# A nanobody against a LytTR family DNA-binding domain

The surface covered by this nanobody is a patch of β-strands and connecting loops, mixing charged, polar and hydrophobic side chains. It belongs to a LytTR family DNA-binding domain-containing protein from Burkholderiales. All structures and outcomes here are computed, and none has been tested in the laboratory.

Target sequence: MPAHLVIADRDQTHVVRCADIEWLEAADNYVNIHLPGRSLLMRRTLAALLKDLGPAMVRTHRGAAVALGAVVAVRARAKGDATVILRSGAEVPCSRQHRAALIQSLQS

Starting nanobody: QVQLVESGGGLVQPGGRLRLSCAASGFIFSRFVMQWYRQSPGTERELVAAILPGDISADYGDSVKGRFTISRDNAKTTVYLEMNSLKPEDTATYYCSASRLGKSYWGRGTQVTVSS

Co-folded model of the target and the binder:
């Protein structure tokens, strides 16, 4: 896993510590990268970004992934789905198809 | 039930200005990344601008950077595109898009024509 992501934004280059990433959200041609107290848009597919970041990030939904180190709770929902509660208080959906892998990753 | 309705397109001379609006309903607007795309005949749909849900942070396509400005009004559930210094190559159908958690919604588009 790289230590940093480099994201171009207008006339500025953002250097993001990968350890600071809380969760990732797909938004069409962008990933919305959620950080403590802010967000950044990166032109990348969620799948490609997850390959770059490696196993510290776990997909929870076709449109979301969380940093394992940011998870504080996993709350059950109907039909086997779940809600992932992050240290910031953010609530991220977890589909039933991804829930078992998430729990397994948290236990490792 | 989700609706995105673009307006404000029209015919304008090169160097002119237009302001597009996209009225949104049927979803929690303040949680969505809002975007403008455009497409001219015989080309692929092109990203024009994107704006984050909460803050004014935005990104732009290279061909419009410095000339176009995206903004949003969460109270009116409306996203805007201010277009300045318009060029003939800006001629296209402009589409509003709303995206969250890998799901996207699209408007029907509004035509912008830049010609002398």
């Amino acid at each position: 896993m790289p230590a940093h992501l480099v994201i171009a934004d207008r006339d500025q280059t953002h250097v993001v510590r990968c350890a600071d990433i809380e969760w990732l959200e797909a938004a069409d041609n962008y990933v919305n990268i959620h950080l403590p107290g802010r967000s950044l848009l990166m032109r990348r597919t969620l799948a490609a970004l997850l390959k770059d970041l490696g196993p510290a990030m776990v997909r929870t939904h076709r449109g979301a992934a969380v940093a394992l180190g940011a998870v504080v709770a996993v709350r059950a929902r109907a039909k086997g789905d779940a809600t992932v509660i992050l240290r910031s208080g953010a609530e991220v959906p977890c589909s039933r198809q991804h829930r078992a892998a998430l729990i397994q990753s948290l236990q490792s | 039930q989700v609706q995105l309705v673009e307006s404000g397109g029209g015919l304008v001379q090169p160097g002119g200005r237009l302001r597009l609006s996209c009225a949104a309903s049927g979803f929690i607007f303040s949680r969505f990344v809002m975007q403008w795309y455009r497409q001219s005949p015989g080309t692929e749909r092109e990203l024009v601008a994107a704006i984050l849900p909460g803050d004014i942070s935005a990104d732009y396509g290279d061909s419009v950077k410095g000339r176009f400005t995206i903004s949003r009004d969460n109270a009116k559930t409306t996203v805007y595109l201010e277009m300045n210094s318009l060029k003939p190559e800006d001629t296209a159908t402009y589409y509003c898009s709303a995206s969250r958690l890998g799901k996207s919604y699209w408007g029907r588009g509004t035509q912008v024509t830049v010609s002398s």

Numbering runs sequentially along each chain, with no antibody scheme. Each step mutates the nanobody and is compared with the reference, the best design so far.

## The CDR2 and CDR3 loops

What do Pro53Asn and Ser104Thr do together? Pro53 in CDR2 grazes target Asn32, and Ser104 in CDR3 grazes target Asp28. The pair outperforms the starting design in silico and becomes the reference. Asn53 finds no steady partner and Thr104 remains marginal, so their contacts do not explain the gain, although binder Asp59 no longer sits close to the like-charged target Asp9.

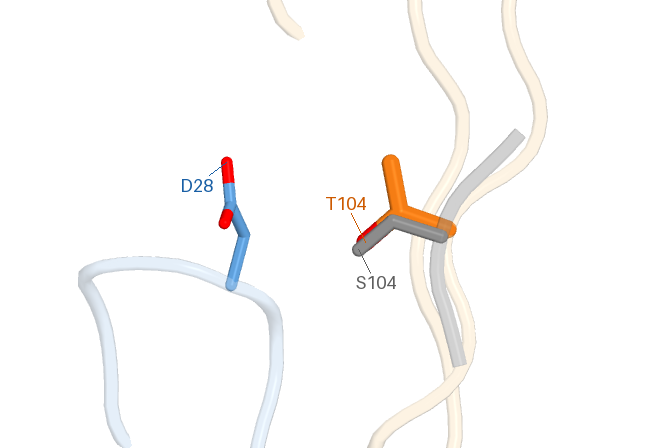
Ser104Thr beside target Asp28, with the old side chain gray, the new one orange and target residues blue. Only one of the repeated predictions is pictured each time, with dashes for its possible hydrogen bonds; some don't hold up in repeat predictions, and the text doesn't count them.

How does CDR3 take Ser99Glu with Gly102Arg? Ser99 rests on target Ala27, while the Gly102 backbone hydrogen-bonds to target Ala26 and Arg62. The variant is far inferior by the score and is dropped. It cannot be placed reliably on the target. Crowding or charge repulsion is plausible, but this step cannot separate the mutations.

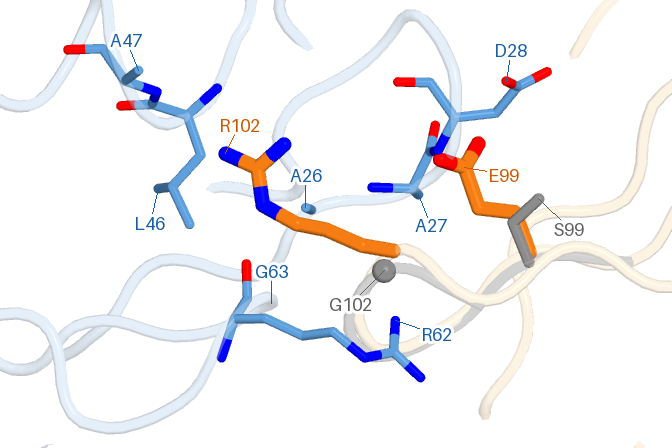
Gly102Arg and Ser99Glu, laid onto the earlier design's pose, near target Ala26, Ala27, Asp28 and Arg62.

What follows from Lys103Gln? Lys103 only brushes target Arg62. The score is essentially unchanged, and the reference stays. Gln103 hydrogen-bonds to that arginine, but an exposed bond may gain little over one to water.

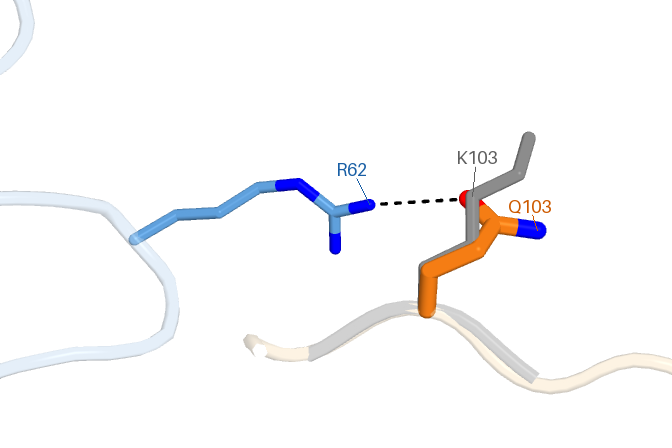
Lys103Gln beside target Arg62.

## Around target Tyr30 and Ala27

What happens with Asp59Arg and Gly102Ile? Asp59 in CDR2 lies against target Tyr30, hydrogen-bonds to it and forms a salt bridge with target Arg43. Gly102 makes its backbone bonds to target Ala26 and Arg62. This variant is expected to be a much weaker binder and is discarded. Arg59 pairs with target Asp9 instead, and Ile102 leans on target Arg62 without the glycine's bonds. Backbone bonds from binder Tyr60 to target Arg43 and from binder Leu101 to target Glu25 also vanish. Either mutation could be responsible.

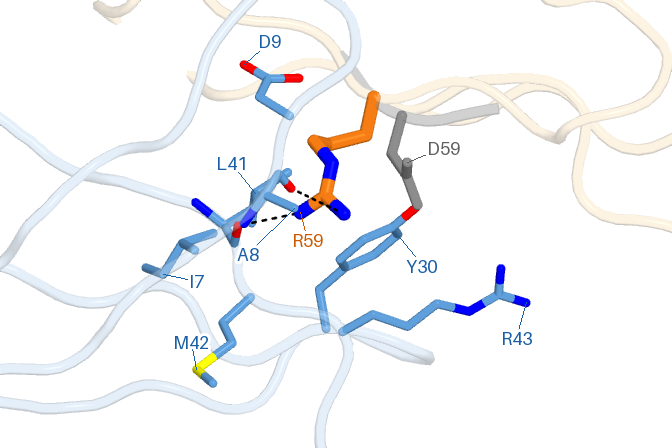
Asp59Arg among target Asp9, Tyr30, Leu41 and Arg43.

What does Ser99Ile do? The small serine touches only target Ala27. The mutant underperforms badly in silico and is not kept. Ile99 reaches target Asp28 as well, but binder Leu101 loses its main-chain bond to target Ala26. The extra bulk probably pushes CDR3 out of position.

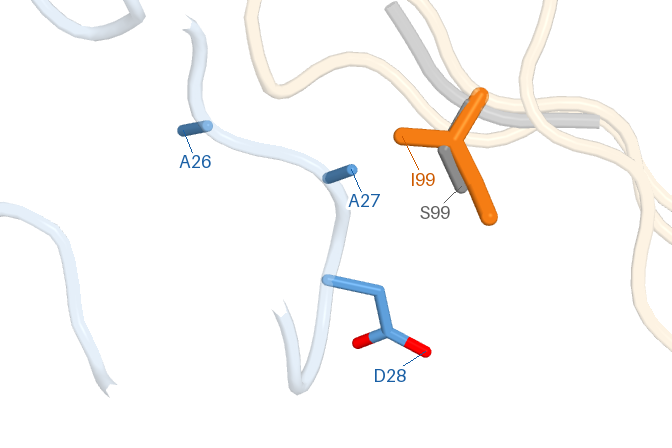
Ser99Ile beside target Ala26, Ala27 and Asp28.

How does Asp59Tyr fare? The aspartate engages target Tyr30 and Arg43. By the score, tyrosine is far inferior, so the reference stands. Tyr59 contacts both residues and hydrogen-bonds to the arginine, but the salt bridge, the bond to Tyr30 and binder Tyr60's backbone bond are gone. This position seems to need a compact acid, which fits the Arg59 result too.

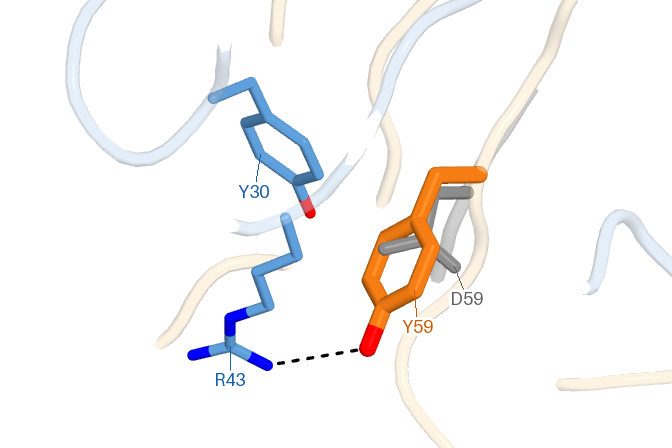
Asp59Tyr with target Tyr30 and Arg43.

And Ser99Glu on its own? Again the serine starts against target Ala27. A much weaker binder is expected, and the mutation is rejected. Glu99 hydrogen-bonds to the backbone of target Asp28 but brings two negative charges together, and binder Gly102 loses its bond to target Arg62. Since isoleucine also does poorly, size is the likely shared problem. Glu99 alone could account for the earlier result with Gly102Arg.

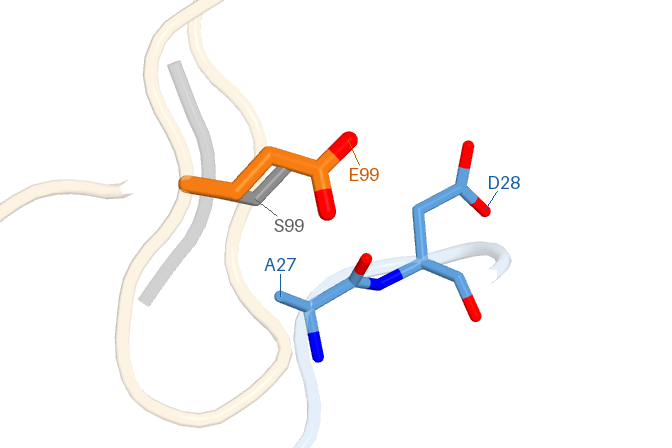
Ser99Glu beside target Ala27 and Asp28.

## CDR3 beside the target's acidic residues

What does the reversal Thr104Ser show? Thr104 skims target Asp28. The two designs are level in silico, and threonine stays. Serine makes the same faint contact, which suggests that Pro53Asn supplied the first step's gain.

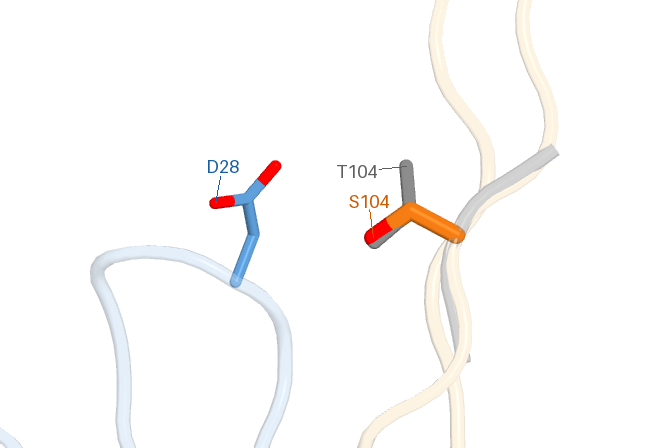
Thr104Ser beside target Asp28.

What is the effect of Arg100Trp? Arg100 lies against target Glu25 and forms a salt bridge with it. The mutant proves far inferior by the score and is set aside. Trp100 hydrogen-bonds to the glutamate, but a neutral ring apparently cannot replace the charge pairing.

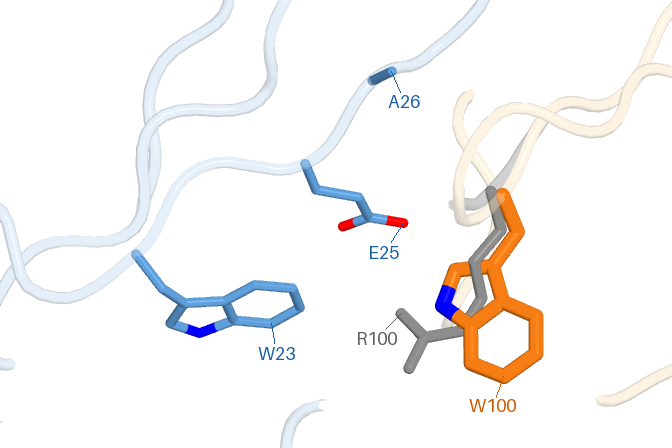
Arg100Trp near target Trp23, Glu25 and Ala26.

## CDR2 along the target's Ser39 strand

Does Asp55Asn make a difference? Asp55 touches target Arg38 and hydrogen-bonds to the backbone of target Ser39. Predicted binding is about the same, and the reference is retained. Asn55 gives up both contacts and merely grazes target Arg10, so they seem dispensable at this position.

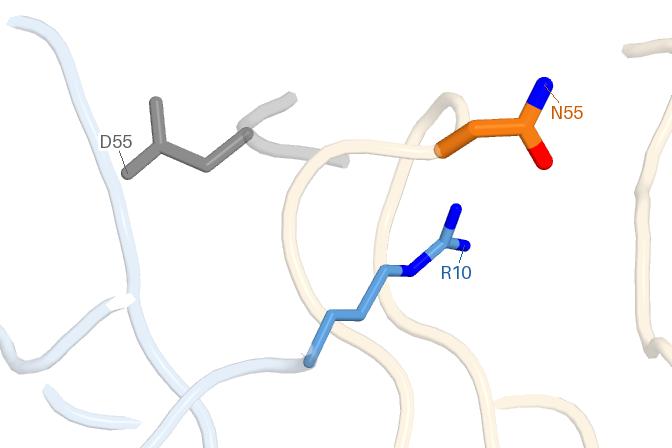
Asp55Asn near target Arg10, with the old binder laid onto the new pose.

What comes of Leu52Ser? Leu52 spreads across target Asn32, Ser39, Leu40 and Leu41. Serine outperforms it in silico, giving a new reference. Ser52 retains only the Leu41 contact, but binder Asn53 now hydrogen-bonds to target Asn32 and Ser39, and binder Val33 settles against Asn32. The smaller side chain probably lets its neighbours approach this polar patch.

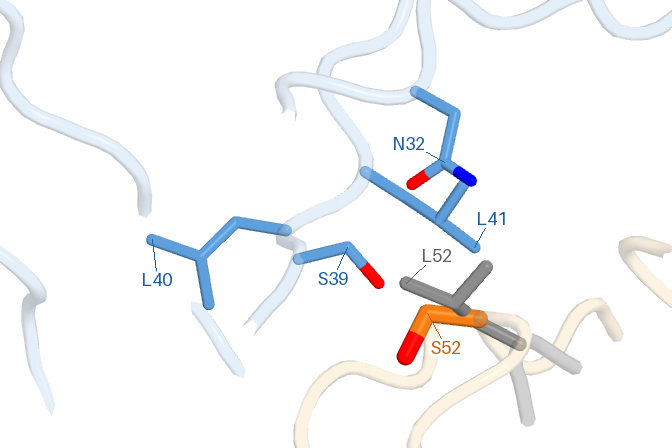
Leu52Ser with target Asn32, Ser39, Leu40 and Leu41.

## CDR3 along target Glu25 to Asp28

How do Arg100Gly and Gly102Ser behave together? Arg100 pairs with target Glu25, and Gly102 bonds main chain to main chain with target Ala26. The combination is expected to be a weaker binder and is left behind. Ser102 preserves the backbone bond and touches target Arg62, whereas Gly100 makes only faint contacts. The missing salt bridge is the likelier cause, given Arg100Trp, though neither mutation is tested alone.

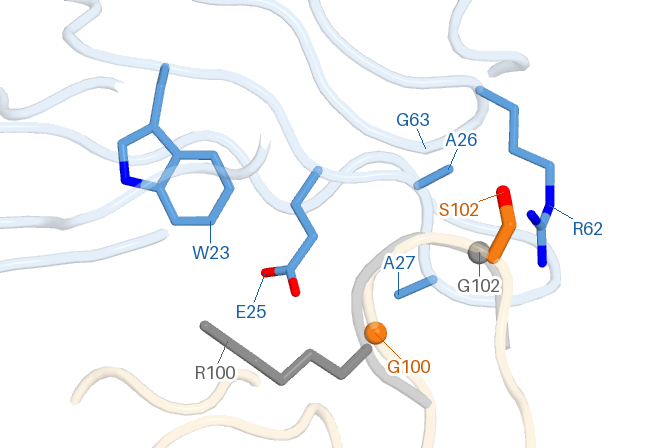
Gly102Ser and Arg100Gly near target Glu25, Ala26, Ala27 and Arg62.

What about Ile51Pro with Thr104Arg? Ile51 in CDR2 is in glancing contact with target Leu41, as Thr104 is with target Asp28. The variant underperforms by a wide margin in silico and goes no further. Arg104 gains a salt bridge to Asp28 and Pro51 remains marginal, but the nanobody shifts. Binder Val33, Leu47 and Ser52 lose contact with target Asn32, Tyr30 and Leu41, respectively. Proline may distort the base of CDR2, or arginine may pull the binder aside.

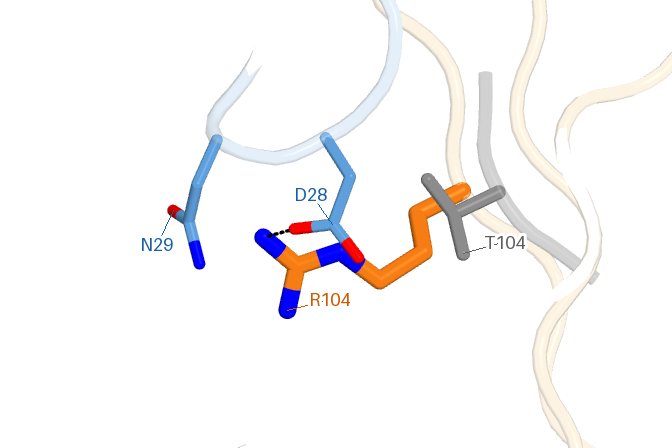
Thr104Arg beside target Asp28 and Asn29.

What does Gly102Asp change? Glycine's contact is its main-chain bond to target Ala26. The score hardly moves, so glycine stays. Asp102 keeps that bond and adds a salt bridge to target Arg62, while binder Leu101 leaves target Trp23. The position can evidently hold a side chain, but this charge pair brings no net benefit.

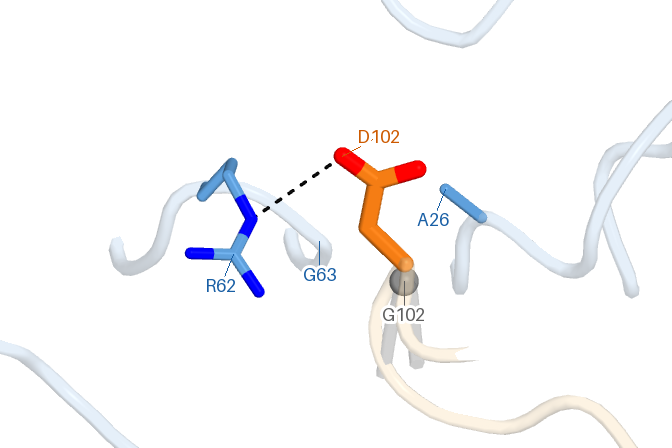
Gly102Asp near target Ala26, Arg62 and Gly63.

## CDR2 beside target Arg38 and Leu40

How does Gly54Asp compare? Gly54 scarcely reaches target Ser39. The mutant is superior by the score and takes over as the reference. Asp54 rests on target Arg38 and Ser39 and hydrogen-bonds to the latter's backbone, while binder Ser52 also comes to touch Ser39. A short polar side chain probably helps seat the loop on the strand.

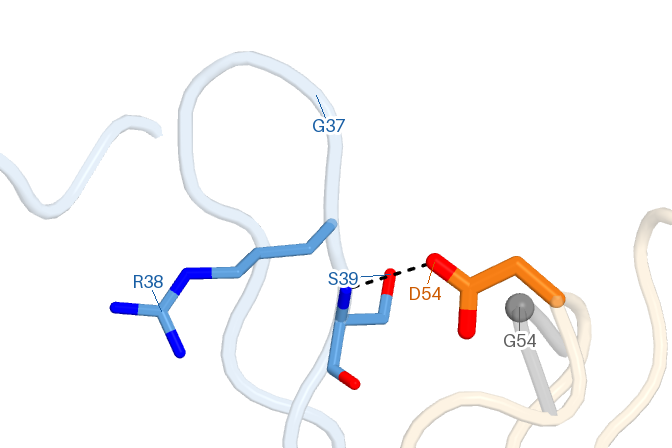
Gly54Asp beside target Gly37, Arg38 and Ser39.

Does Ile56Asn matter? Ile56 lies on target Arg38, and its backbone bonds to target Arg10. The mutant ties with the reference in silico and is not adopted. Asn56 keeps the Arg38 contact and loses the bond, suggesting that neither that bond nor a hydrophobic side chain is essential.

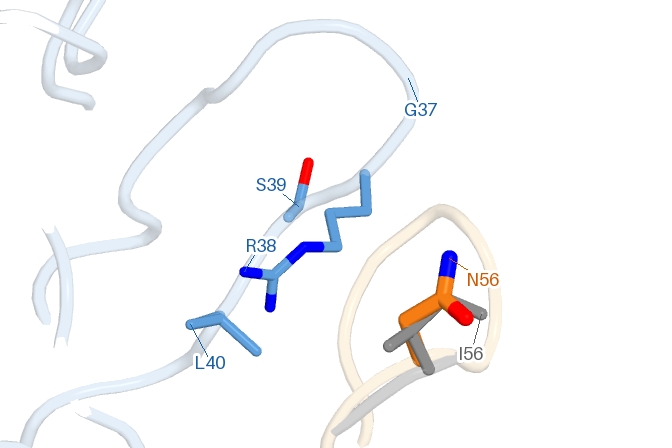
Ile56Asn near target Arg38, Ser39 and Leu40.

What results from Ser57Lys? Ser57 touches target Leu40 and hydrogen-bonds to the backbone of target Leu41. Lysine is expected to give a weaker binder, so serine remains. Lys57 stretches across target Asp9, His14, Leu40 and Leu41 without that bond. Binder Ala58 also loses its backbone bond to target Asp9, and binder Ile56 leaves target Arg38. Wider contact apparently fails to repay the disturbed fit.

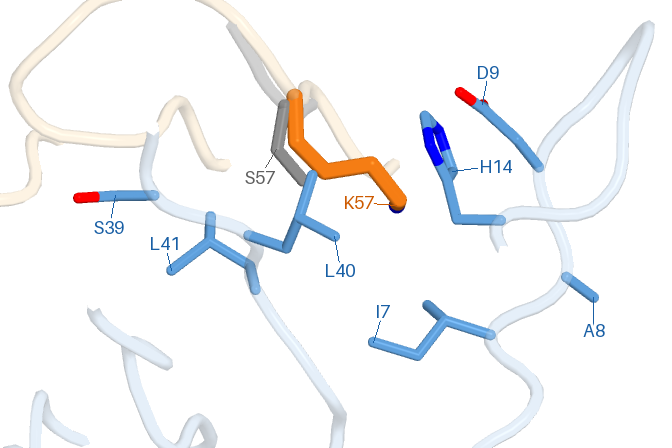
Ser57Lys among target Asp9, His14, Leu40 and Leu41.

What does Ile56Tyr do? The isoleucine contacts target Arg38 and, through its backbone, Arg10. The designs are comparable by the score, and the reference holds. Tyr56 keeps both contacts and adds target His14 and Leu40. Together with Ile56Asn, this points to a permissive position.

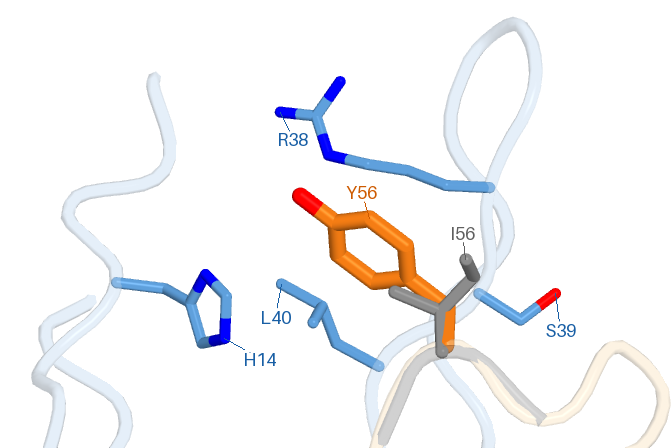
Ile56Tyr near target His14, Arg38 and Leu40.

## What this target wants from a binder

The best design overall carries Leu52Ser, Pro53Asn, Gly54Asp and Ser104Thr. It far outperforms the starting nanobody in silico, and its interface is predicted with confidence.

Final nanobody: QVQLVESGGGLVQPGGRLRLSCAASGFIFSRFVMQWYRQSPGTERELVAAISNDDISADYGDSVKGRFTISRDNAKTTVYLEMNSLKPEDTATYYCSASRLGKTYWGRGTQVTVSS

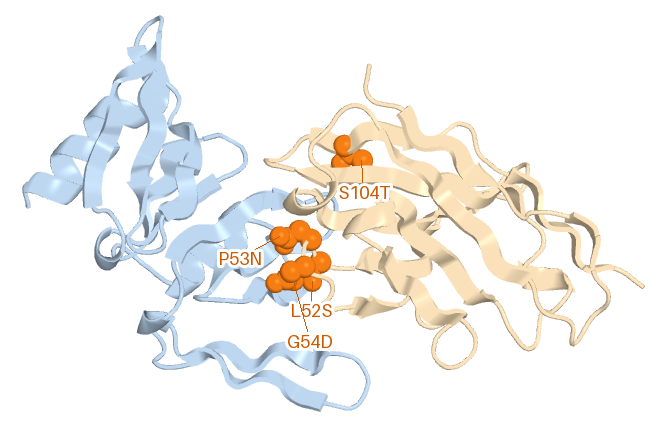
The final complex, with the target pale blue, the binder pale orange and side chains that differ from the start as orange spheres.

The predictions favor short polar side chains in CDR2: Ser52 to leave room, Asn53 to bond with target Asn32 and Ser39, and Asp54 and Ser57 to bond with the target's backbone. They also favor two charge pairs, binder Asp59 with target Arg43 and binder Arg100 with target Glu25. In CDR3, a small residue at 99 appears to let the backbones of Leu101 and Gly102 meet target Ala26.

Binder Val33, Tyr37, Leu47 and Ala50 complete the modelled interface around target Ala27 to Asn32, although their preferences are untested. Binder positions 55, 56, 102, 103 and 104 each tolerate at least one substitution with little predicted effect. The predictions argue against bulk at 52, 57 and 99, against giving up either charge pair, and against adding contacts at the cost of existing backbone hydrogen bonds.